A nanobody interface on a YbaK/EbsC family protein

The surface covered by this nanobody combines one face of a short helix with neighbouring loops, one containing alanine, serine and proline and another rich in proline and valine. The target is a YbaK/EbsC family protein from Gammaproteobacteria, possibly a single domain of it.

Target sequence: RQAATQEMTLVDTPNAKTIAELVEQFNLPIEKTVKTLLVKAVEDSASPLVALLVRGDHELNEVKAEKLPQVASPLTFATEEEIRALVNAGPGSLGPVNMPVPVIIDRTVAVMSDFAAGANIDGKHYFGINWDRYVATPEVADIRNVVAGDPSPDGKGTLLIKRGIEVGHIFQ

Starting nanobody: QVQLQESGGGLVQPGGSLRLSCAASGSIFSLAVLGWYRQPPGKQREWVATINSGGYTAYADSVKGRFAISRDNAKNTVYLQMNDLKPEDTAVYYCNALRNGVASWGQGTQVTVSS

In silico complex, binder last:
Amino acid sequence: RQAATQEMTLVDTPNAKTIAELVEQFNLPIEKTVKTLLVKAVEDSASPLVALLVRGDHELNEVKAEKLPQVASPLTFATEEEIRALVNAGPGSLGPVNMPVPVIIDRTVAVMSDFAAGANIDGKHYFGINWDRYVATPEVADIRNVVAGDPSPDGKGTLLIKRGIEVGHIFQ
Amino acid sequence: QVQLQESGGGLVQPGGSLRLSCAASGSIFSLAVLGWYRQPPGKQREWVATINSGGYTAYADSVKGRFAISRDNAKNTVYLQMNDLKPEDTAVYYCNALRNGVASWGQGTQVTVSS
């Protein structure tokens, strides 16, 4: 993990609810953004929801996430109403700092520094987030889809995504 | 660690009302998500209602329109007003406080709805 070079700053983002909007409006590198996805927790949990964090240009792997003991099976994304019942903010403004529900982060998120995520306040983001500065490093898991350039499972190479959108409903 | 203590349970007839209270000790109350859960006899504990730090409320479908959750941050207390009680509402009711991914639970209070 690279050393932190920024102090965490609360930034007004009234017109940025997506990663793409955040990147465009604030000229952020997409690999310095983190998205937060809330899913239903197992029924006997003290929290109805669990927060799953992936890098802004990555996608959640629902099969991997569903294997987590905290996550309900089948994996179900929370509605906006369910999110607001716990976090005083809606989708597009969610992040790890002061998140009331349990947080699990992808391995790629665990090694990020100086990143941006929602502030859990509508229309606001934190920039310059670093683990163990204003937010403790949460549980780490492998919860994202593979991307081009990832290490192969045998550790001897990197993955290529040669066929574009070939992975679809017909081939699942 | 915050300590939570429920009160206000008891025996009530169908159609009746009860108001549960949950008093908290500790400094984290105003930032916490507060909730009520219940454990019916022989069943798993289930969510009933939640109120977030901003006062936004949510309810399980089985209690919508009959139960109301509220909080008084000055008194470090969360309430559950239960109206039009049904035998199915019989359970031990627990409050909890959720903050930074950690839940604190009360000891529970028995609510029995029976003729």

All structures and outcomes here come from computation, and no affinity has been measured. Numbering runs sequentially along each chain rather than following an antibody scheme, and residues belong to the nanobody unless assigned to the target.

Initially, CDR2 lies against the helix at target Arg84 to Leu86, CDR3 meets the loop around target Pro100, and framework residues reach target Ala46 and Pro48. Each design is built from and compared with the template, the best sequence so far.

1. The first design changes Leu31 to Val, Ser53 to Thr and Arg99 to Tyr. Leu31 in CDR1 makes no steady contact, Ser53 in CDR2 grazes target Asn88, and Arg99 in CDR3 grazes target Pro100. Predicted binding is stronger, and this becomes the template. Thr53 hydrogen-bonds to target Asn88, while Val31 and Tyr99 add no contact. The new bond may help, offsetting the approach of Glu46 to the like-charged target Glu43, but no mutation is tested alone.

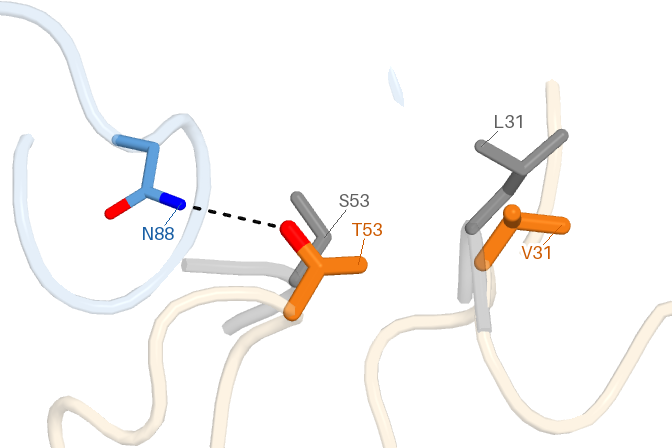
Ser53 to Thr and Leu31 to Val are shown with target Asn88, with old side chains gray, new ones orange and target residues blue. In every panel, a dashed line is a polar contact in that particular model; the text counts only contacts that most of the models share.

2. Gly54 in CDR2, which brushes target Asn88, becomes Val, and Gly101 in CDR3, whose backbone hydrogen-bonds to that of target Pro100, becomes Ala. The design comes out far behind in the prediction. Val54 rests against target Asn88, and Ala101 adds a backbone bond to target Met99, so the contacts do not explain the loss. The loops may need conformations that glycine adopts more easily.

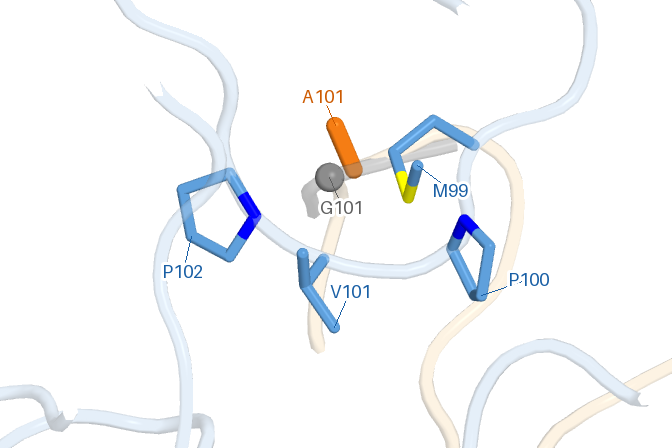
Gly101 to Ala is shown with target Met99 to Pro102.

3. Leu98 in CDR3, lying against target Ser47, changes to Trp, and the backbone-bonded Gly101 to Thr. The predicted effect is strongly negative, with no reliable placement of the nanobody. Both side chains grow, which could crowd CDR3 away from the target loops.

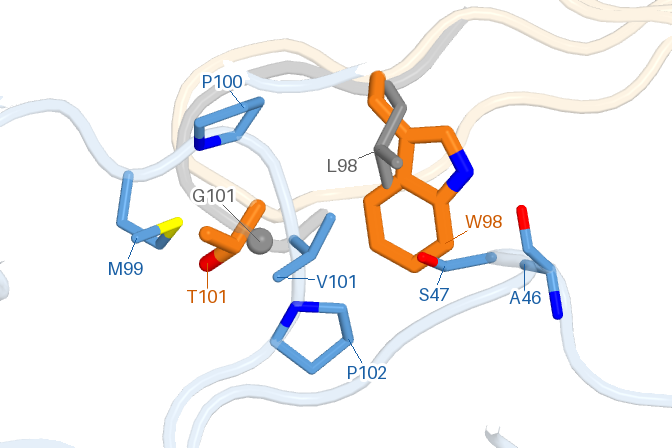
Leu98 to Trp and Gly101 to Thr are overlaid on the template's pose near target Ser47 and Pro100.

4. Thr50 in CDR2 changes to Ala, Leu98 to Tyr and Tyr99 to Asp. The old residues touch target Leu86, Ser47 and, lightly, Pro100, respectively. Predicted binding is much weaker, and the model settles on no definite complex. Lost packing at position 50, bulk at 98 or charge at 99 could each contribute.

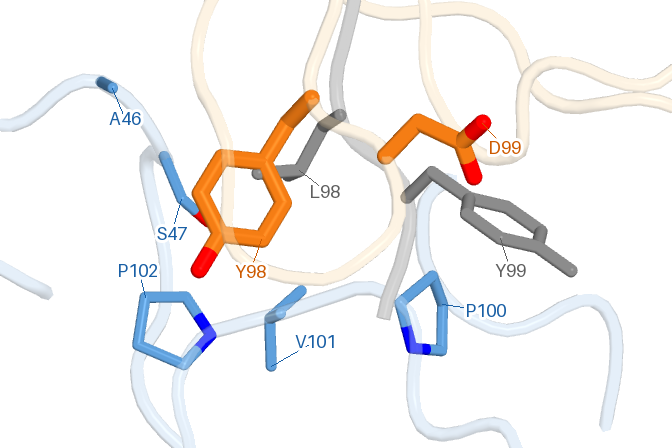
Leu98 to Tyr and Tyr99 to Asp appear with target Ala46, Ser47 and Pro100 to Pro102.

5. Thr53, hydrogen-bonded to target Asn88, returns to Ser, and Tyr99, at the edge of target Pro100, returns to Arg. Val102 in CDR3, which has no steady contact, becomes Lys. The prediction is essentially unchanged, and the template stays. Ser53 loses the bond, while Arg99 and Lys102 only skim target Pro100. Unless Lys102 compensates, that bond matters less than the first design suggests.

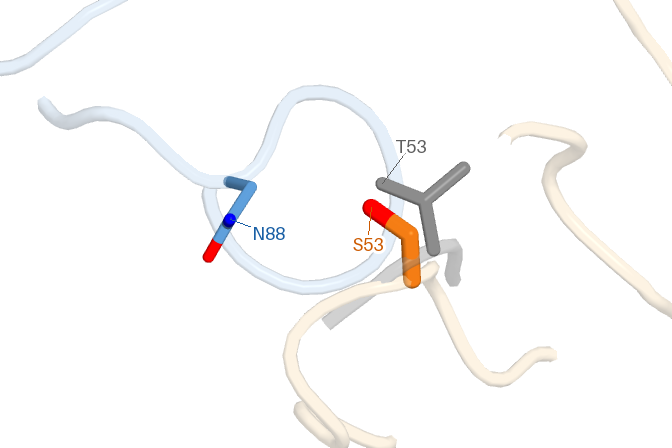
Thr53 to Ser is shown beside target Asn88.

6. This design combines Gly54 to Trp, Leu98 to Val and Asn100 to Leu. Gly54 is just in reach of target Asn88, Leu98 meets target Ser47, and Asn100 in CDR3 lightly touches target Asn98 to Pro100. It falls far behind in the prediction, and its placement is uncertain. Tryptophan may not suit the CDR2 turn, and valine may be too short to replace leucine.

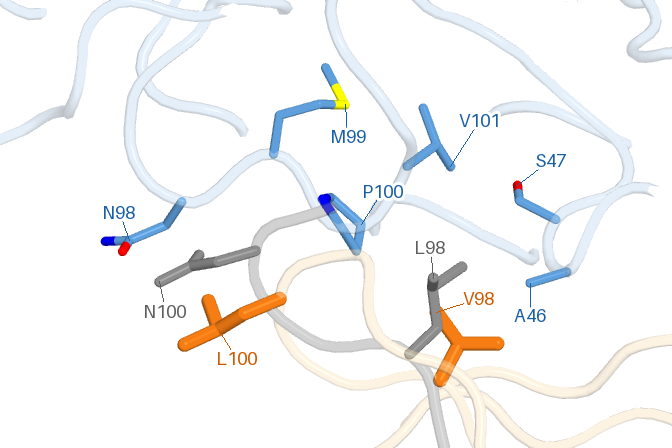
Leu98 to Val and Asn100 to Leu are drawn with target Ala46, Ser47 and Asn98 to Val101.

7. Gly54 changes to Thr and Tyr99 to Lys, at positions in slight contact with target Asn88 and Pro100, respectively. The predicted effect is negative. Thr54 touches and hydrogen-bonds to target Asn88, and Lys99 remains peripheral. Since added contact at position 54 again accompanies a loss, glycine's backbone freedom may be worth more than a side chain.

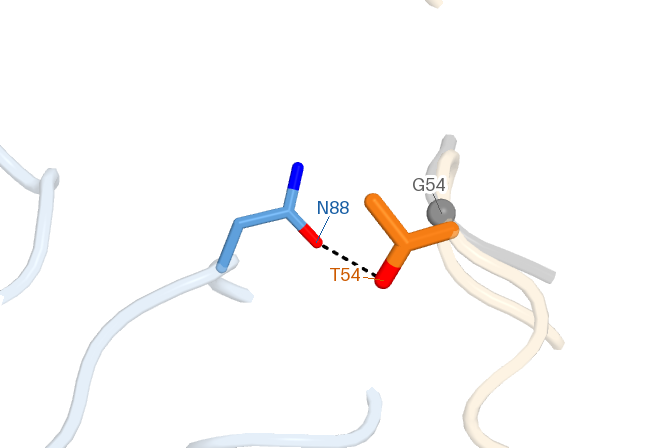
Gly54 to Thr is shown next to target Asn88.

8. Thr53, the hydrogen-bond partner of target Asn88, becomes Gly, and Tyr99, grazing target Pro100, becomes Leu. Predicted binding weakens sharply. Gly53 loses steady contact, Leu99 remains marginal, and Tyr56 now leans on target Asn88. Serine is tolerated without the bond, so a loosened CDR2 is a likelier cause than the lost bond itself, although Leu99 may contribute.

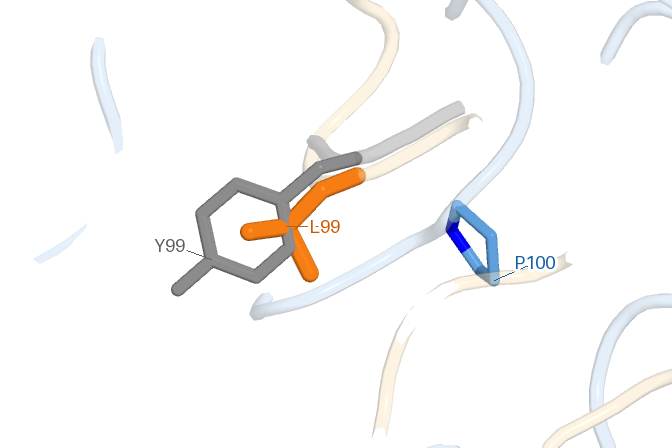
Tyr99 to Leu is shown with target Pro100.

9. Ile28 in CDR1, without steady contact, changes to Leu. Tyr56 in CDR2, now only loosely touching target Arg84, Ala85 and Asn88, changes to Val. The design comes out ahead in the prediction and becomes the template. Val56 sits against target Ala85, while Leu28 makes no steady contact. A compact nonpolar group plausibly fits this small helix residue better than a long aromatic one.

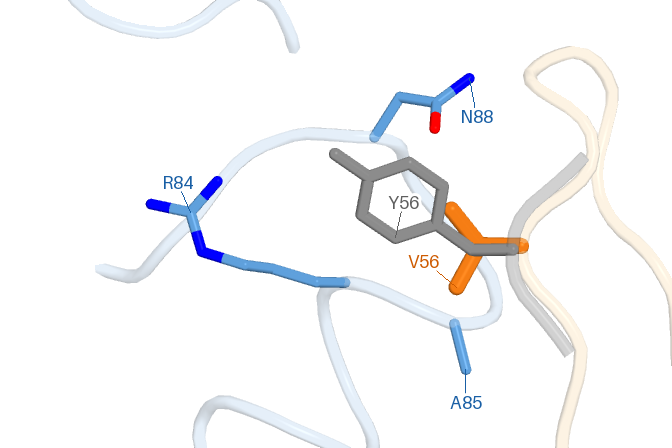
Tyr56 to Val is shown with target Arg84, Ala85 and Asn88.

10. Val33 in CDR1, against target Leu86 and Pro100, becomes Pro. Asn52 in CDR2, which hydrogen-bonds to the backbone of target Arg84 and Ala85 and touches target Leu86 and Asn88, becomes Ser. The predicted effect is positive, and both mutations are carried forward. Pro33 keeps valine's contacts, while Ser52 forms a backbone-to-backbone bond with target Ala85 and hydrogen-bonds to target Asn88. The Gly54 backbone also bonds to target Asn88, Val56 reaches target Arg84, and Ala58 meets target Glu82. The smaller serine probably lets CDR2 settle closer to the helix, and proline may stiffen CDR1.

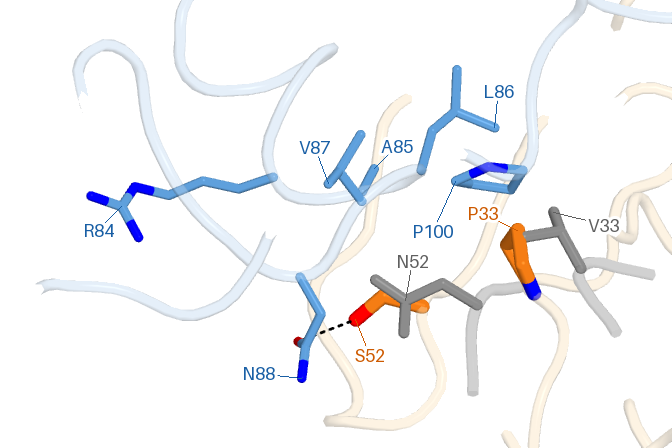
Asn52 to Ser and Val33 to Pro are drawn with target Arg84 to Asn88 and Pro100.

11. Leu98, now touching both target Ser47 and Pro100, changes to Gln, and Gly101, still bonded to the target Pro100 backbone, to Tyr. Predicted binding is far weaker, with no dependable pose. Glutamine makes a nonpolar contact polar, and tyrosine may obstruct the close approach of the backbones.

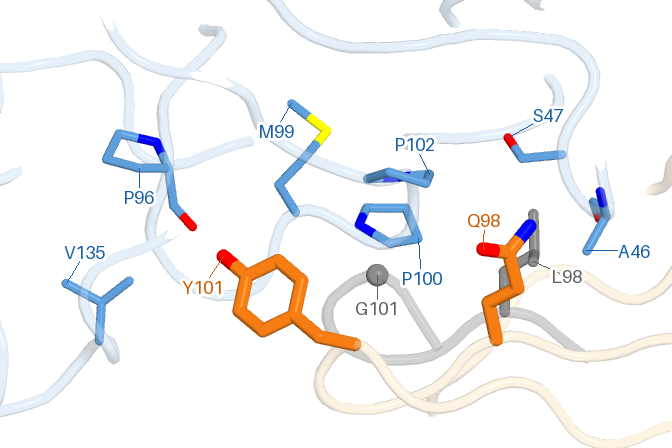
Gly101 to Tyr and Leu98 to Gln are overlaid on the template's pose near target Ser47, Met99 and Pro100.

12. Leu34 in CDR1, lacking steady contact, becomes Met, and Asn100, skimming target Asn98 to Pro100, becomes Leu. The predicted effect is neutral, so the template is retained. Leu100 rests on target Asn98 to no evident benefit, and Met34 adds no contact. This tolerance suggests that the loss in design 6 arises mainly at position 54 or 98.

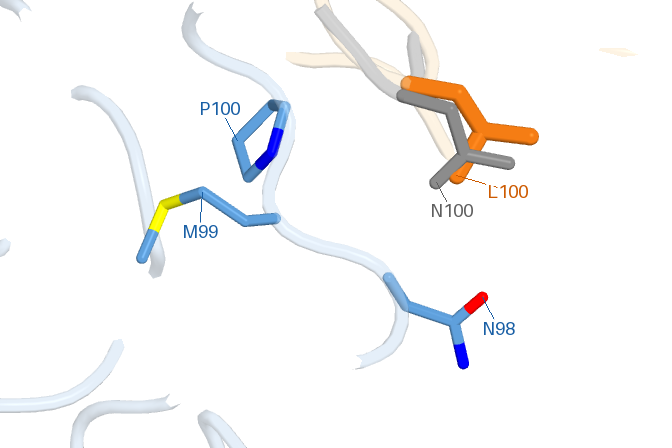
Asn100 to Leu is shown with target Asn98, Met99 and Pro100.

13. Three CDR2 residues change: Ser52 to Lys, Val56 to Asn and Thr57 to Tyr. Ser52 bonds to target Ala85 and Asn88, Val56 covers target Arg84 and Ala85, and Thr57 brushes target Glu81 and Ala85. The design lands far behind in the prediction, without a trustworthy pose. Lysine is probably too long for serine's place, and asparagine gives up a nonpolar surface.

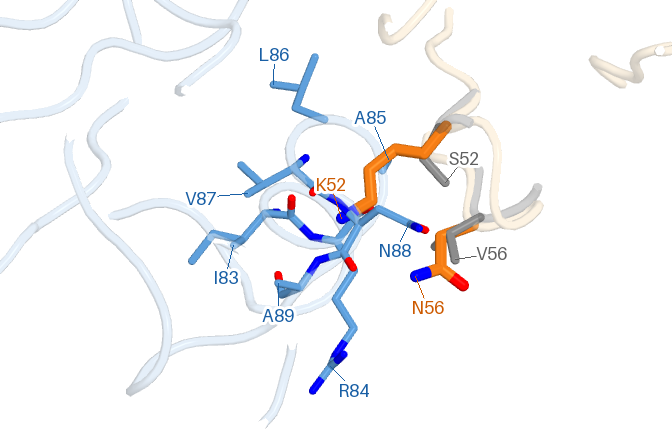
Ser52 to Lys and Val56 to Asn are overlaid on the template's pose beside target Ile83 to Ala89.

14. Ser52, bonded to target Ala85 and Asn88, changes to Met, and Thr57, at the margin of the helix, to Ile. The predicted effect is strongly negative, and the complex is poorly defined. Methionine is uncharged, so size or the loss of serine's hydroxyl could explain this result and the previous one, although position 57 changes in both.

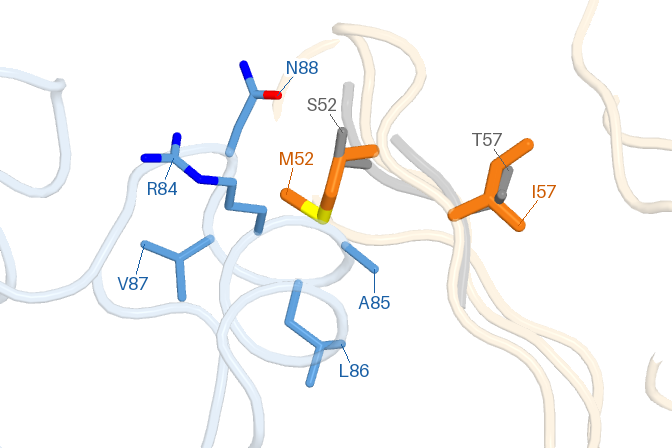
Ser52 to Met and Thr57 to Ile are overlaid on the template's pose beside target Arg84 to Asn88.

15. Pro33, against target Leu86 and Pro100, becomes Ile, and Gly101, bonded to the backbone of that same proline, becomes Leu. Predicted binding is much weaker, and no convincing pose emerges. Because the similar valine is accommodated at position 33, suspicion falls more on the loss of glycine.

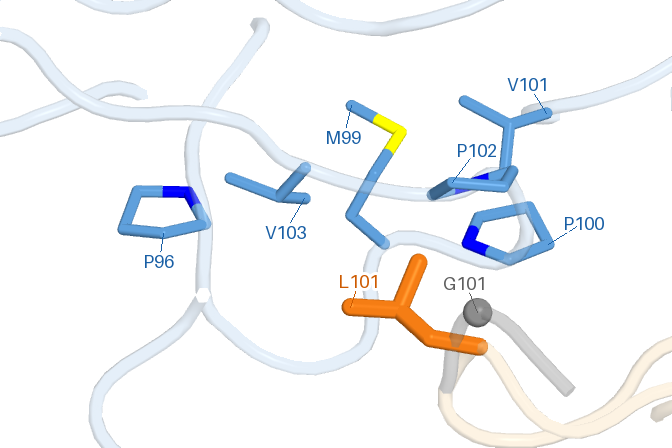
Gly101 to Leu is overlaid on the template's pose among target Pro96 and Met99 to Val103.

16. Ser52 changes to Trp and Val56 to Arg, replacing residues that together contact target Arg84, Ala85 and Asn88. This design comes out far behind in the prediction and cannot be placed reliably. Tryptophan probably overfills the space beside the helix, and Arg56 could be repelled by target Arg84.

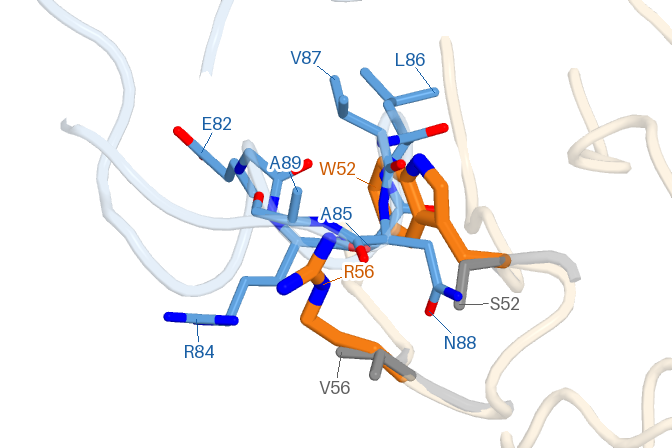
Ser52 to Trp and Val56 to Arg are overlaid on the template's pose beside target Glu82 to Ala89.

17. Thr53 becomes Gln, Thr57 becomes Tyr and Gly101 becomes Ile. Thr53 now only grazes target Asn88, Thr57 grazes target Glu81 and Ala85, and Gly101 bonds to the target Pro100 backbone. The predicted effect is heavily negative, leaving the pose unresolved. Every replacement of Gly101 accompanies a large loss, making it the leading suspect, though it never changes alone.

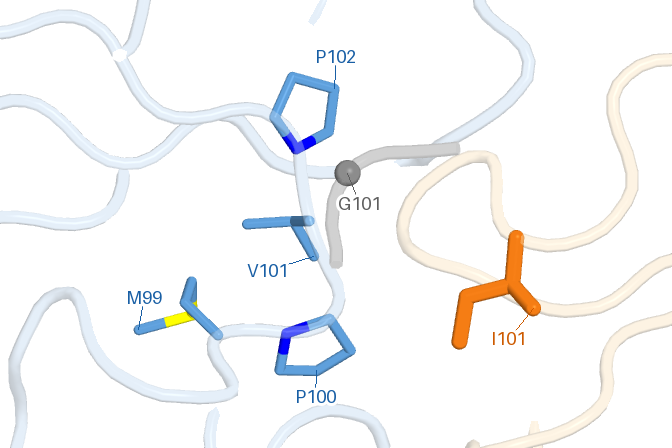
Gly101 to Ile is overlaid on the template's pose with target Met99 to Pro102.

18. Leu98, spanning target Ser47 and Pro100, changes to Ile, and Tyr99, brushing target Pro100, to Gly. Predicted binding is far weaker. Ile98 keeps the contact with target Ser47 but loses target Pro100, which Gly99 only skims. Leucine's particular shape may be needed to bridge the loops, and glycine may make CDR3 too flexible.

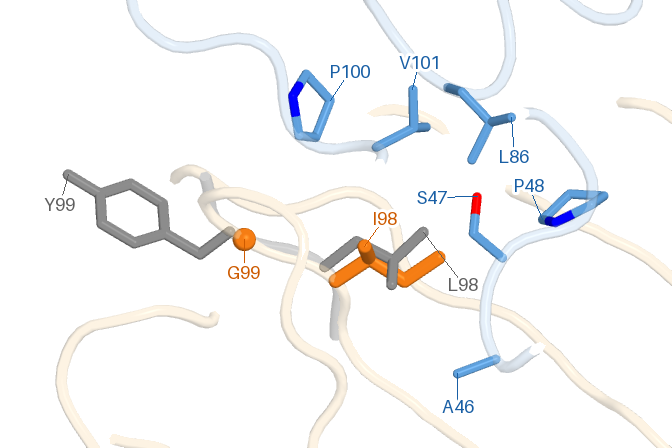
Leu98 to Ile and Tyr99 to Gly are drawn with target Ala46 to Pro48, Leu86, Pro100 and Val101.

The best design overall is design 10, which carries Leu28, Val31, Pro33, Ser52, Thr53, Val56 and Tyr99. Its interface is modelled with confidence, and it comes out far ahead of the start in the prediction.

Final nanobody: QVQLQESGGGLVQPGGSLRLSCAASGSLFSVAPLGWYRQPPGKQREWVATISTGGVTAYADSVKGRFAISRDNAKNTVYLQMNDLKPEDTAVYYCNALYNGVASWGQGTQVTVSS

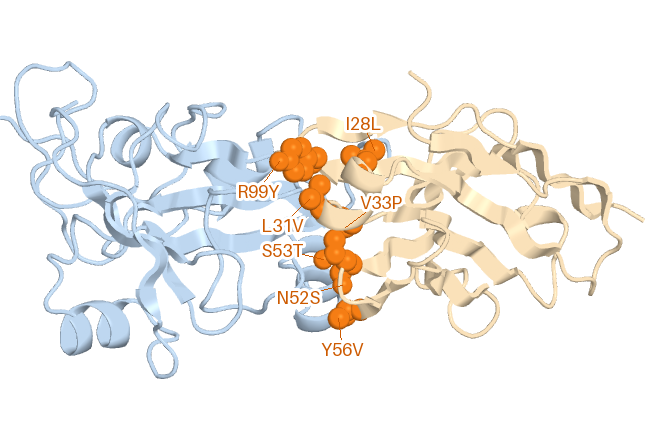
The final complex shows the target in pale blue and the nanobody in pale orange, with side chains that differ from the start as orange spheres.

Against this target, the predictions favor compact side chains and close backbone contact. At the helix, they favor a small polar Ser52 beside target Ala85 and Asn88, Ser or Thr at 53, Gly54, and a short nonpolar Val56, with Pro33 and Thr50 covering target Leu86. In CDR3, they favor Leu98 between target Ser47 and Pro100, and Gly101 against the target Pro100 backbone. The loop at target Asp44 to Pro48 is held by hydrogen bonds from Tyr37, Arg45 and Asn96 to its backbone and by contacts from Gln44, Trp47 and Trp105, none of which is varied.

Positions 34, 100 and 102 appear more tolerant, and position 99 accepts Tyr or Arg. The predictions disfavor long or bulky residues at 52, replacement of Gly54 or Gly101, and even conservative changes to Leu98, although each of these inferences rests on mutations made in combination.